# Mutating a minibinder against an RNA 2',3'-cyclic phosphodiesterase

The surface covered by this 64-residue minibinder was a patch of strands and loops, rich in lysine and arginine, on the RNA 2',3'-cyclic phosphodiesterase of an Ignavibacteria bacterium.

Target: MKLRLFFAINFDQEVKKKLFEISASLQKFNEPVKYESIDKLHITLLFLGSVEESLIPELNQHALEISKSFLETEITFERLGVFKNFKQPRVIWIGTQDNPELRNLSIELKNMVNQSGIITDEKEFKPHITLGRVKGNLSTKFVDFLKSYSFEPFTAKVKSFELMESKLESSGSKYFVKHSFPFKRLEQNL

Starting binder: MKFKEAVEKFKDKEARDFFREAKELYKKGKINADALFDLIAGYHEEHPKYSNKLYFDLVFAIDN

Structure prediction before any mutation:
């Protein structure tokens, strides 16, 4: 049985609520955009595509070993952006400050899954939270709003990464946590 | 443009088969238009080599 899998950073409800407030301000424009529900807000580390379920134990074993070599970290959300660009908008997202640890994690996960026989696309790691996906032409007013949008930067603690399943249901995709891989904690002198 | 015609513009057979299967689920009432859109958008994001034009050709053809 094949499952659609990806590795991701998920967030607690408090962080997701702050991200969703930004999305809600965009939704008021009633533009042709399909916005993600609050439960689906995440940062993708690596898409795996369709994977045989029988590979999951091996993926989990290697992902757990990788997680032990990374420390807990923080990310800072700081800007609103658009892929491909504001002239050809497809995805509206929230970006982060650079985090070399997450970039290195993405690379190690890619190498591991490739060694397990899973082919992944060549893609530069650009950490972001997808807020919505464009379905048609956006008004000039809305594009100008996106270009000028700003918010007070805020941080989120990153203590683990997850193997996620995307299940297609009759009315849309839903995400399920298959496994969680905690990062190494900093030892403290108590 | 018909959805079938938009699918034929994709060079890779794997992409064309993915979209054909997704459209069949839609035609059979197994999924709705929002779910078909999620499949199209997700596939395009996983395969960024495909242009925005190919993406929008499919999206505009969901009901065709």
């Amino acid at each position: 049985m094949k499952l659609r899998l990806f590795f991701a950073i998920n967030f607690d409800q408090e962080v997701k609520k702050k991200l969703f407030e930004i999305s809600a301000s965009l939704q008021k424009f009633n533009e042709p955009v399909k916005y993600e529900s609050i439960d689906k807000l995440h940062i993708t580390l690596l898409f795996l595509g369709s994977v045989e379920e029988s590979l999951i134990p091996e993926l989990n074993q290697h992902a757990l070993e990788i997680s032990k070599s990374f420390l807990e970290t923080e990310i800072t959300f700081e800007r609103l952006g658009v892929f491909k660009n504001f002239k050809q908008p497809r995805v509206i997202w929230i970006g982060t400050q650079d985090n070399p640890e997450l970039r290195n994690l993405s690379i190690e996960l890619k190498n591991m899954v490739n060694q397990s026989g899973i082919i992944t696309d060549e893609k530069e790691f650009k950490p972001h939270i997808t807020l919505g996906r464009v379905k048609g032409n956006l008004s000039t007013k809305f594009v100008d709003f996106l270009k000028s949008y700003s918010f007070e930067p805020f941080t989120a603690k990153v203590k683990s990464f997850e193997l996620m399943e995307s299940k297609l249901e009759s009315s849309g995709s839903k995400y399920f946590v298959k496994h969680s891989f905690p990062f190494k904690r900093l030892e403290q002198n108590l | 443009m018909k959805f079938k015609e938009a699918v034929e513009k994709f060079k890779d057979k794997e992409a064309r088969d993915f979209f054909r299967e997704a459209k069949e689920l839609y035609k059979k009432g197994k999924i709705n238009a929002d779910a078909l859109f999620d499949l199209i958008a997700g596939y395009h994001e996983e395969h960024p080599k495909y242009s925005n034009k190919l993406y929008f050709d499919l999206v505009f053809a969901i009901d065709n």

All structures and binding outcomes here were computed, and none was measured. Each variant was built from the baseline, the best design so far, and replaced it only if predicted to be better. Mutations were always in the binder.

## Asp34 to Ala

Asp34, in the binder's third helix, made a backbone hydrogen bond to target Lys34. Introducing Ala sharply lowered predicted affinity, leaving no reliable pose. Alanine can make the same backbone bond, so that contact did not explain the loss. Perhaps the negative charge mattered near this basic surface.

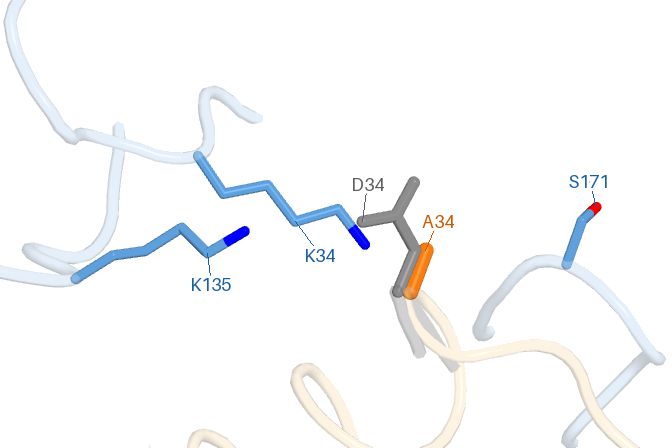
Asp34 to Ala, laid onto the baseline pose near target Lys34, Lys135 and Ser171, with the old side chain gray, the new one orange and target residues blue. Each close-up shows one of several predicted models, with close polar atoms joined by dashes; the discussion ignores those that don't recur across predictions.

## Leu39 to Ile, Glu46 to Gln, Tyr55 to Trp

Leu39 touched target Leu168, Glu46 paired with target Arg4 and touched Phe47, and Tyr55 lay against target Arg90 while hydrogen-bonding to the Val134 backbone. The binder bearing all three mutations fell far below the baseline in predicted binding and could not be placed confidently. Lost charge or altered shape could have been responsible.

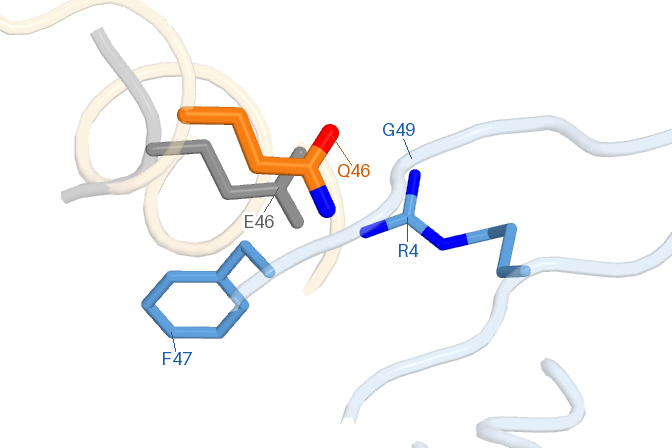
Glu46 to Gln beside target Arg4, Phe47 and Gly49.

## Ala35 to Gly, Leu39 to Ile, Glu46 to Asn

Ala35 rested on target Ser171, Leu39 on target Leu168, and Glu46 bridged to target Arg4. Together, the mutations severely compromised predicted affinity, and no dependable pose emerged. Ile39 and a neutral residue 46 were again suspects, though neither was isolated.

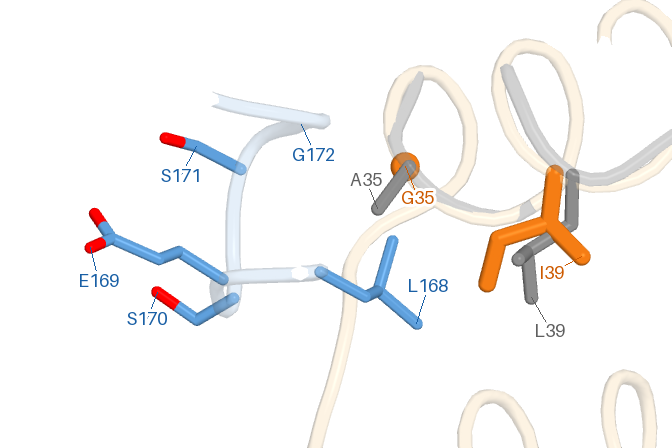
Ala35 to Gly and Leu39 to Ile, laid onto the baseline pose near target Leu168 through Gly172.

## Phe18 to Tyr, Ala35 to Met, Phe56 to Asn

Phe18 grazed target Arg4, Ala35 met target Ser171, and Phe56 covered target Val134. These mutations greatly lowered predicted affinity and left the pose uncertain. Methionine may have crowded the target, or asparagine may have sacrificed useful nonpolar surface.

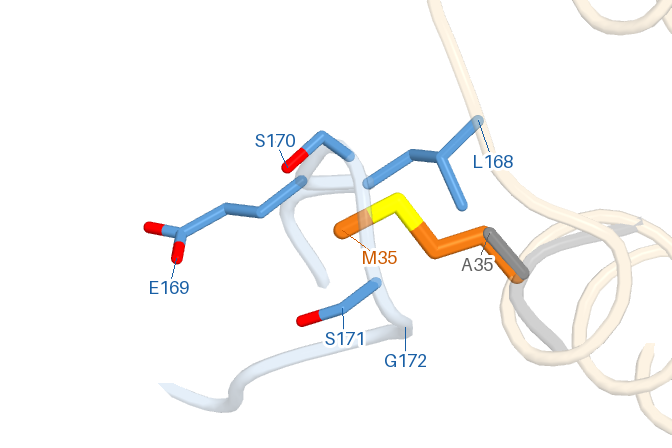
Ala35 to Met, laid onto the baseline pose near target Leu168 through Gly172.

## Asn32 to Asp, Ala35 to Gly, Glu46 to Asp

Loop residue Asn32 shared a backbone hydrogen bond with target Ser170 and, like Ala35, touched target Ser171. Glu46 reached target Arg4. The variant was predicted to underperform the baseline badly, with no convincing pose. Keeping a negative charge at binder position 46 was not sufficient in this combination.

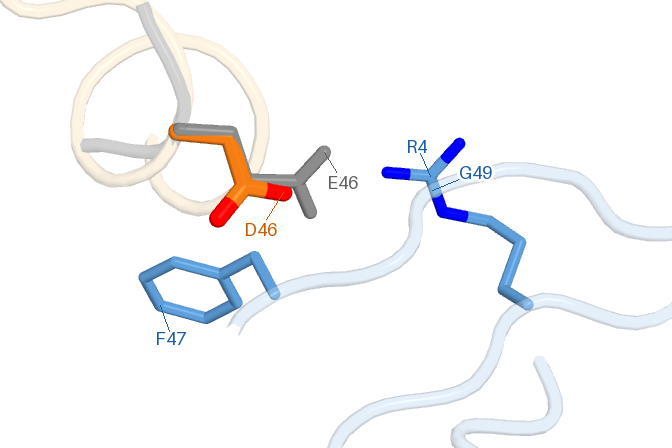
Glu46 to Asp, laid onto the baseline pose near target Arg4, Phe47 and Gly49.

## Asp38 to Asn, His44 to Phe, Glu46 to Arg

Asp38 paired with target Lys34 and hydrogen-bonded to the Ser173 backbone. His44 hydrogen-bonded to target Arg90, and Glu46 paired with target Arg4. With these mutations, predicted affinity collapsed and no trustworthy pose remained. Neutralizing one acid and reversing another probably suited the basic surface poorly.

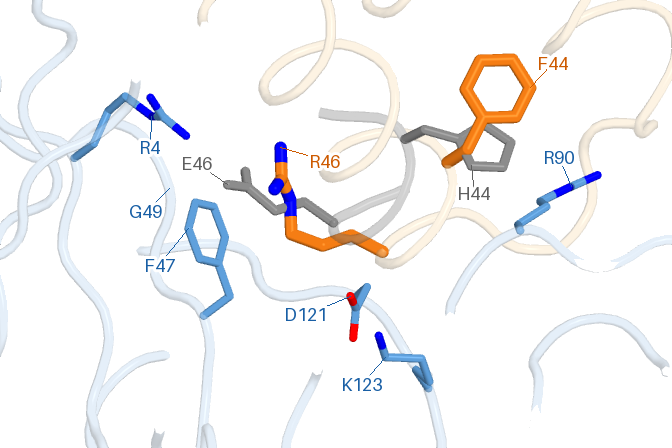
Glu46 to Arg and His44 to Phe near target Arg4, Phe47, Arg90 and Lys123.

## Glu8 to Lys, Ala35 to Gly, Leu54 to Gln

Ala35 touched target Ser171, whereas Glu8 and Leu54 had no steady target contacts. Introducing the mutations raised predicted affinity, and this variant became the baseline.

Gly35 only brushed the target's 168–172 segment, and the other two residues stayed off the interface. Binder Asp34, Phe37 and Asp38 gained packing, while His44 lost target Arg90. Removing a methyl group may have let the helix settle, but glycine had also appeared in two poor variants and could not be credited alone.

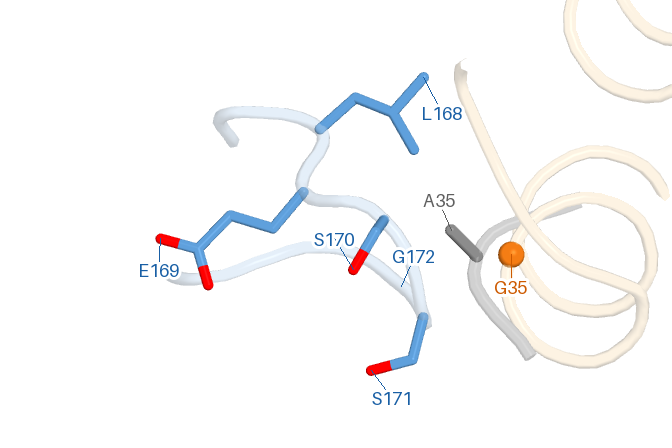
Ala35 to Gly beside target Leu168 through Gly172.

## Asn32 to Gln, Asn52 to Tyr, Phe56 to Met

Asn32 held target Ser170 and Ser171, Asn52 hydrogen-bonded to target Arg90 and the Gln88 backbone, and Phe56 touched target Gln88 and Val134. This binder underperformed the baseline in the prediction. Gln32 kept the backbone bond, Tyr52 packed without hydrogen bonds, and Met56 moved to target Gly136. Losing the polar anchoring of Asn52 was one plausible cost.

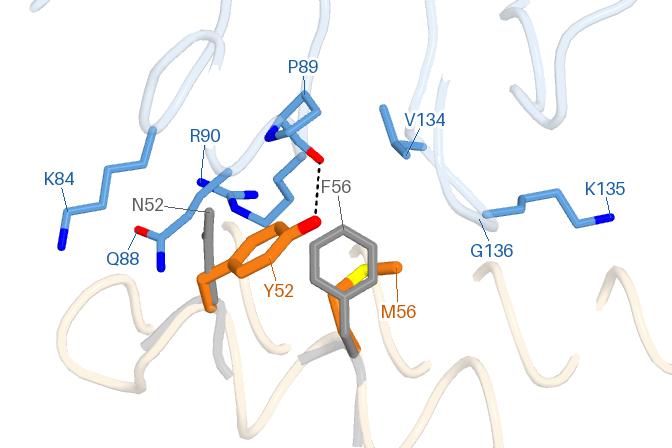
Asn52 to Tyr and Phe56 to Met near target Gln88, Arg90, Val134 and Gly136.

## His47 to Asn

His47, in a binder loop, barely reached target Asp121. Asparagine there compromised predicted affinity. It made no steady contact, and binder Asn52 lost its bond to target Arg90 while Phe56 left target Gln88. The histidine may have helped position the following helix.

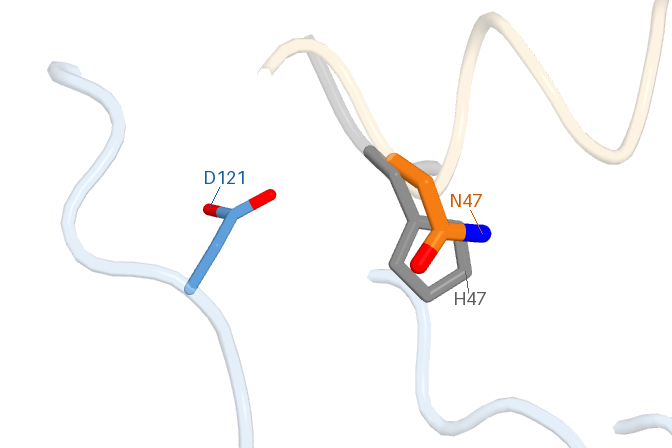
His47 to Asn beside target Asp121.

## Phe37 to Trp, Asp38 to Gln, Leu39 to Asp

Phe37 lay against target Lys34 and residues 133–135, Asp38 paired with target Lys34, and Leu39 touched target Leu168. Introducing these mutations cut predicted affinity drastically, and the binder found no reliable placement. Added bulk, a lost salt bridge and a charge facing leucine were all possible causes.

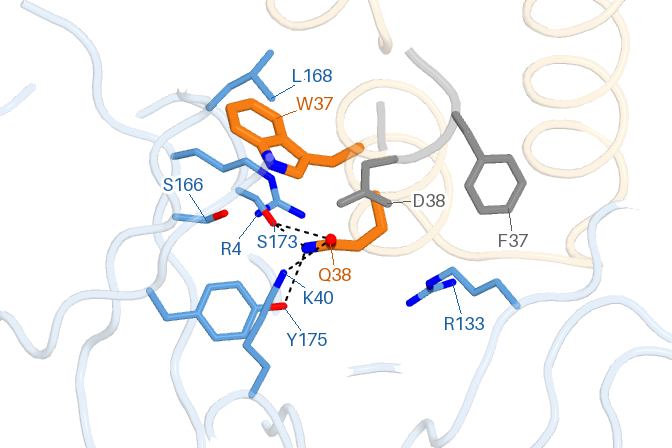
Asp38 to Gln and Phe37 to Trp near target Lys40, Arg133, Leu168 and Ser173.

## Glu46 to Phe

Glu46 formed a salt bridge with target Arg4 and touched target Phe47. The Phe46 binder was predicted to perform far worse than the baseline. The ring packed against target Arg4, Phe47 and Gly49, but this apparently could not replace a carboxylate among basic residues.

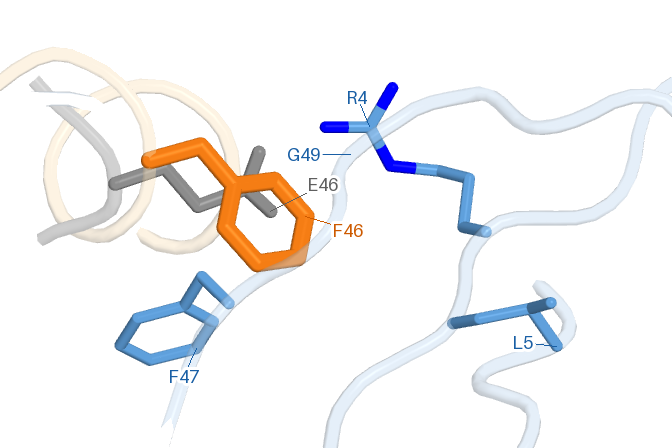
Glu46 to Phe beside target Arg4, Phe47 and Gly49.

## Leu39 to Ala

Leu39 leaned on target Leu168. Alanine there improved predicted affinity and was carried forward. It still touched target Leu168, and binder Phe18 now packed against target Arg4. A small nonpolar side chain may have allowed a better fit, consistent with the poor variants containing Ile or Asp here.

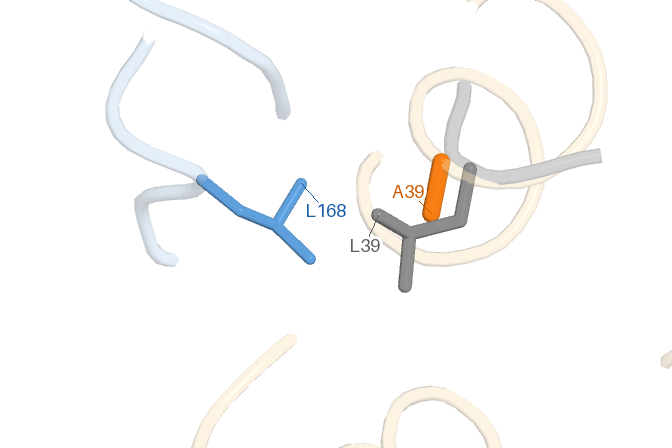
Leu39 to Ala beside target Leu168.

## Phe60 to Tyr

Phe60, in the binder's last helix, rested on target Gly136. Introducing Tyr left predicted affinity about the same, so the baseline stood. The ring kept its contact, and the hydroxyl found no hydrogen-bond partner on the target.

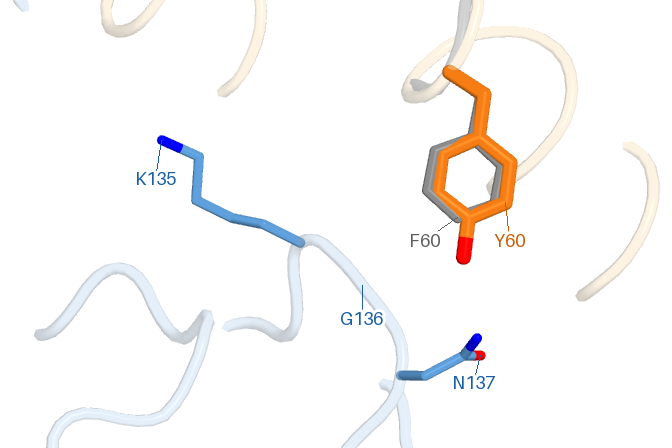
Phe60 to Tyr near target Lys135, Gly136 and Asn137.

## Lys4 to Glu, Phe10 to Tyr, Phe60 to Tyr

Lys4 and Phe10 had no steady target contacts, while Phe60 touched target Gly136. The binder bearing these mutations outperformed the baseline in the prediction and replaced it.

Tyr60 kept its contact, and the other two made none. Binder Asp38 gained a salt bridge to target Arg133 and a hydrogen bond to Ser173, despite approaching the like-charged Glu36. Binder Glu46 lost its bridge to target Arg4. Since Tyr60 alone had been neutral, the distant mutations probably contributed, perhaps through overall charge or the fold.

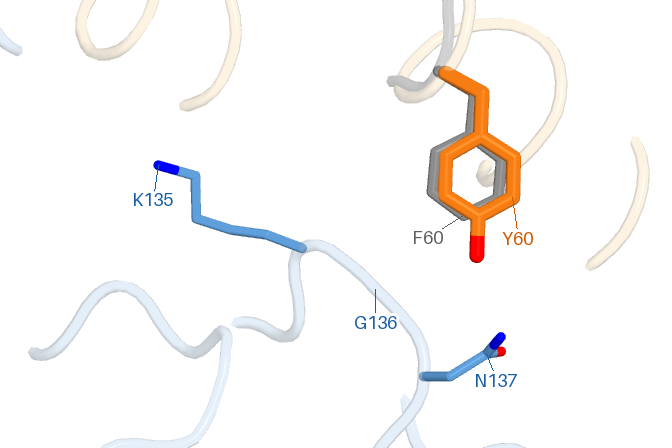
Phe60 to Tyr beside target Lys135 through Asn137.

## Phe18 to Tyr, Ala41 to Asp, Val59 to Leu

Phe18, Ala41 and Val59 touched target Arg4, Arg133 and Lys135, respectively. Together, the mutations heavily compromised predicted affinity. All kept their partners, and Asp41 added salt bridges to target Arg90 and Arg133. However, binder Phe37 lost target Val134, and Asp38 lost a bridge to target Lys40. The new acid may have disturbed its neighbors, though the contacts offered no clear explanation.

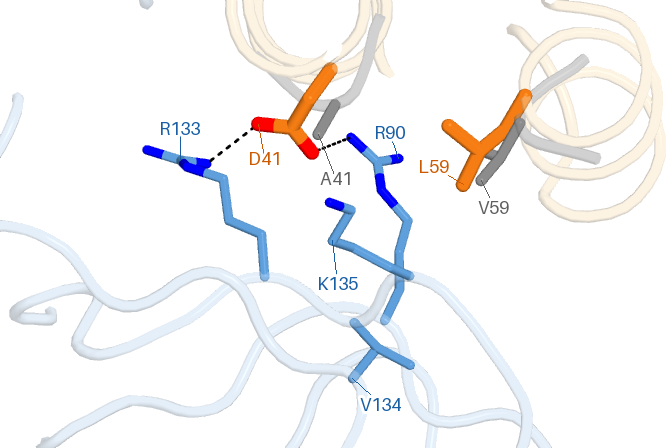
Ala41 to Asp and Val59 to Leu near target Arg90, Arg133 and Lys135.

## Asn32 to Asp, Gly35 to His, Glu46 to Asp

Asn32 bonded to the target Ser170 backbone, Gly35 skimmed the same segment, and Glu46 now paired with target Lys123. Introducing the mutations lowered predicted affinity steeply. His35 made backbone-directed hydrogen bonds and Asp46 paired with target Arg4, but Asp32 lost its contacts and binder Ile31 left target Ser170. Histidine may have wedged the loops apart.

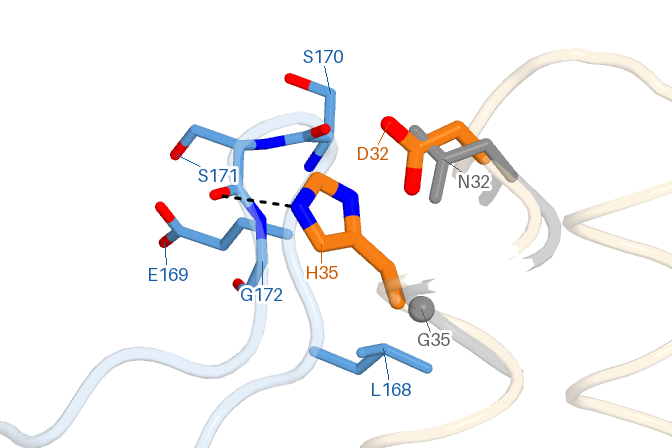
Gly35 to His and Asn32 to Asp beside target Leu168 through Gly172.

## Gly35 to Tyr, Glu45 to Asp, Phe56 to Tyr

Gly35 skimmed target residues 168–172, and Phe56 touched target Gln88 and Val134. Glu45 hydrogen-bonded to target His128 and Thr130 and paired with Arg133. The variant was predicted to fall far short of the baseline.

The pose shifted. Tyr35 pressed on target residues 168–170, binder Asn32 lost its backbone bond, and Tyr56 bonded to the target Pro89 backbone. Asp45 paired with target Arg90 and Arg133 but missed His128 and Thr130. Both the added bulk and the shorter acid were plausible causes.

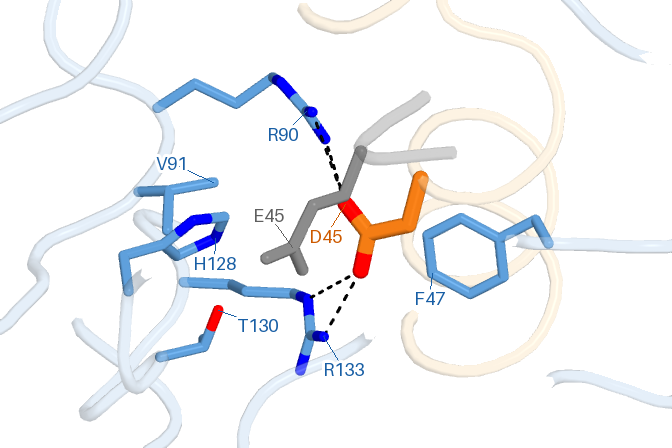
Glu45 to Asp near target Arg90, His128, Thr130 and Arg133.

## The best design and what the target favored

The best design carried Lys4 to Glu, Glu8 to Lys, Phe10 to Tyr, Ala35 to Gly, Leu39 to Ala, Leu54 to Gln and Phe60 to Tyr. It was predicted to bind far better than the start, with a confidently modelled interface.

Final binder: MKFEEAVKKYKDKEARDFFREAKELYKKGKINADGLFDAIAGYHEEHPKYSNKQYFDLVYAIDN

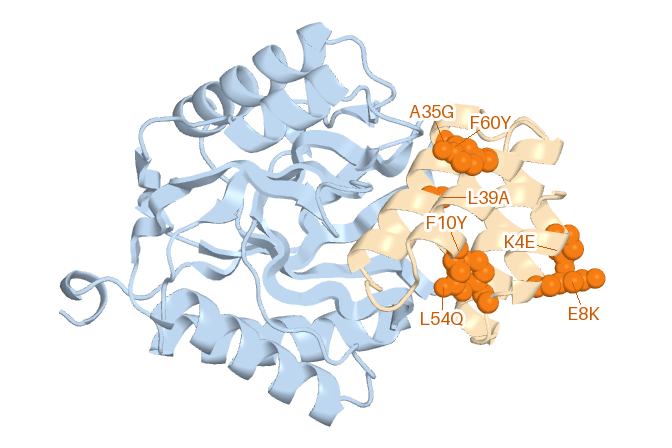
The final complex, with the target pale blue, the binder pale orange and side chains differing from the start as orange spheres.

The predictions favored acids at binder positions 34, 38, 45 and 46, facing the target's lysines and arginines. Single mutations supported Asp34 and Glu46, as well as His47 in the adjoining loop. Facing the target's 168–172 segment, they favored alanine at binder position 39 and, less certainly, glycine at 35, with Asn32 holding the backbone.

The favored design also kept Asn52 as a polar anchor to target Gln88 and Arg90, and nonpolar or aromatic side chains at binder positions 37, 55, 56, 59 and 60 along target residues 133–136. Either Phe or Tyr served at 60.

The predictions argued against removing the interface acids and, from combined mutations only, against bulk at binder position 35 or another acid at 41. New contacts were a poor guide when established ones were lost.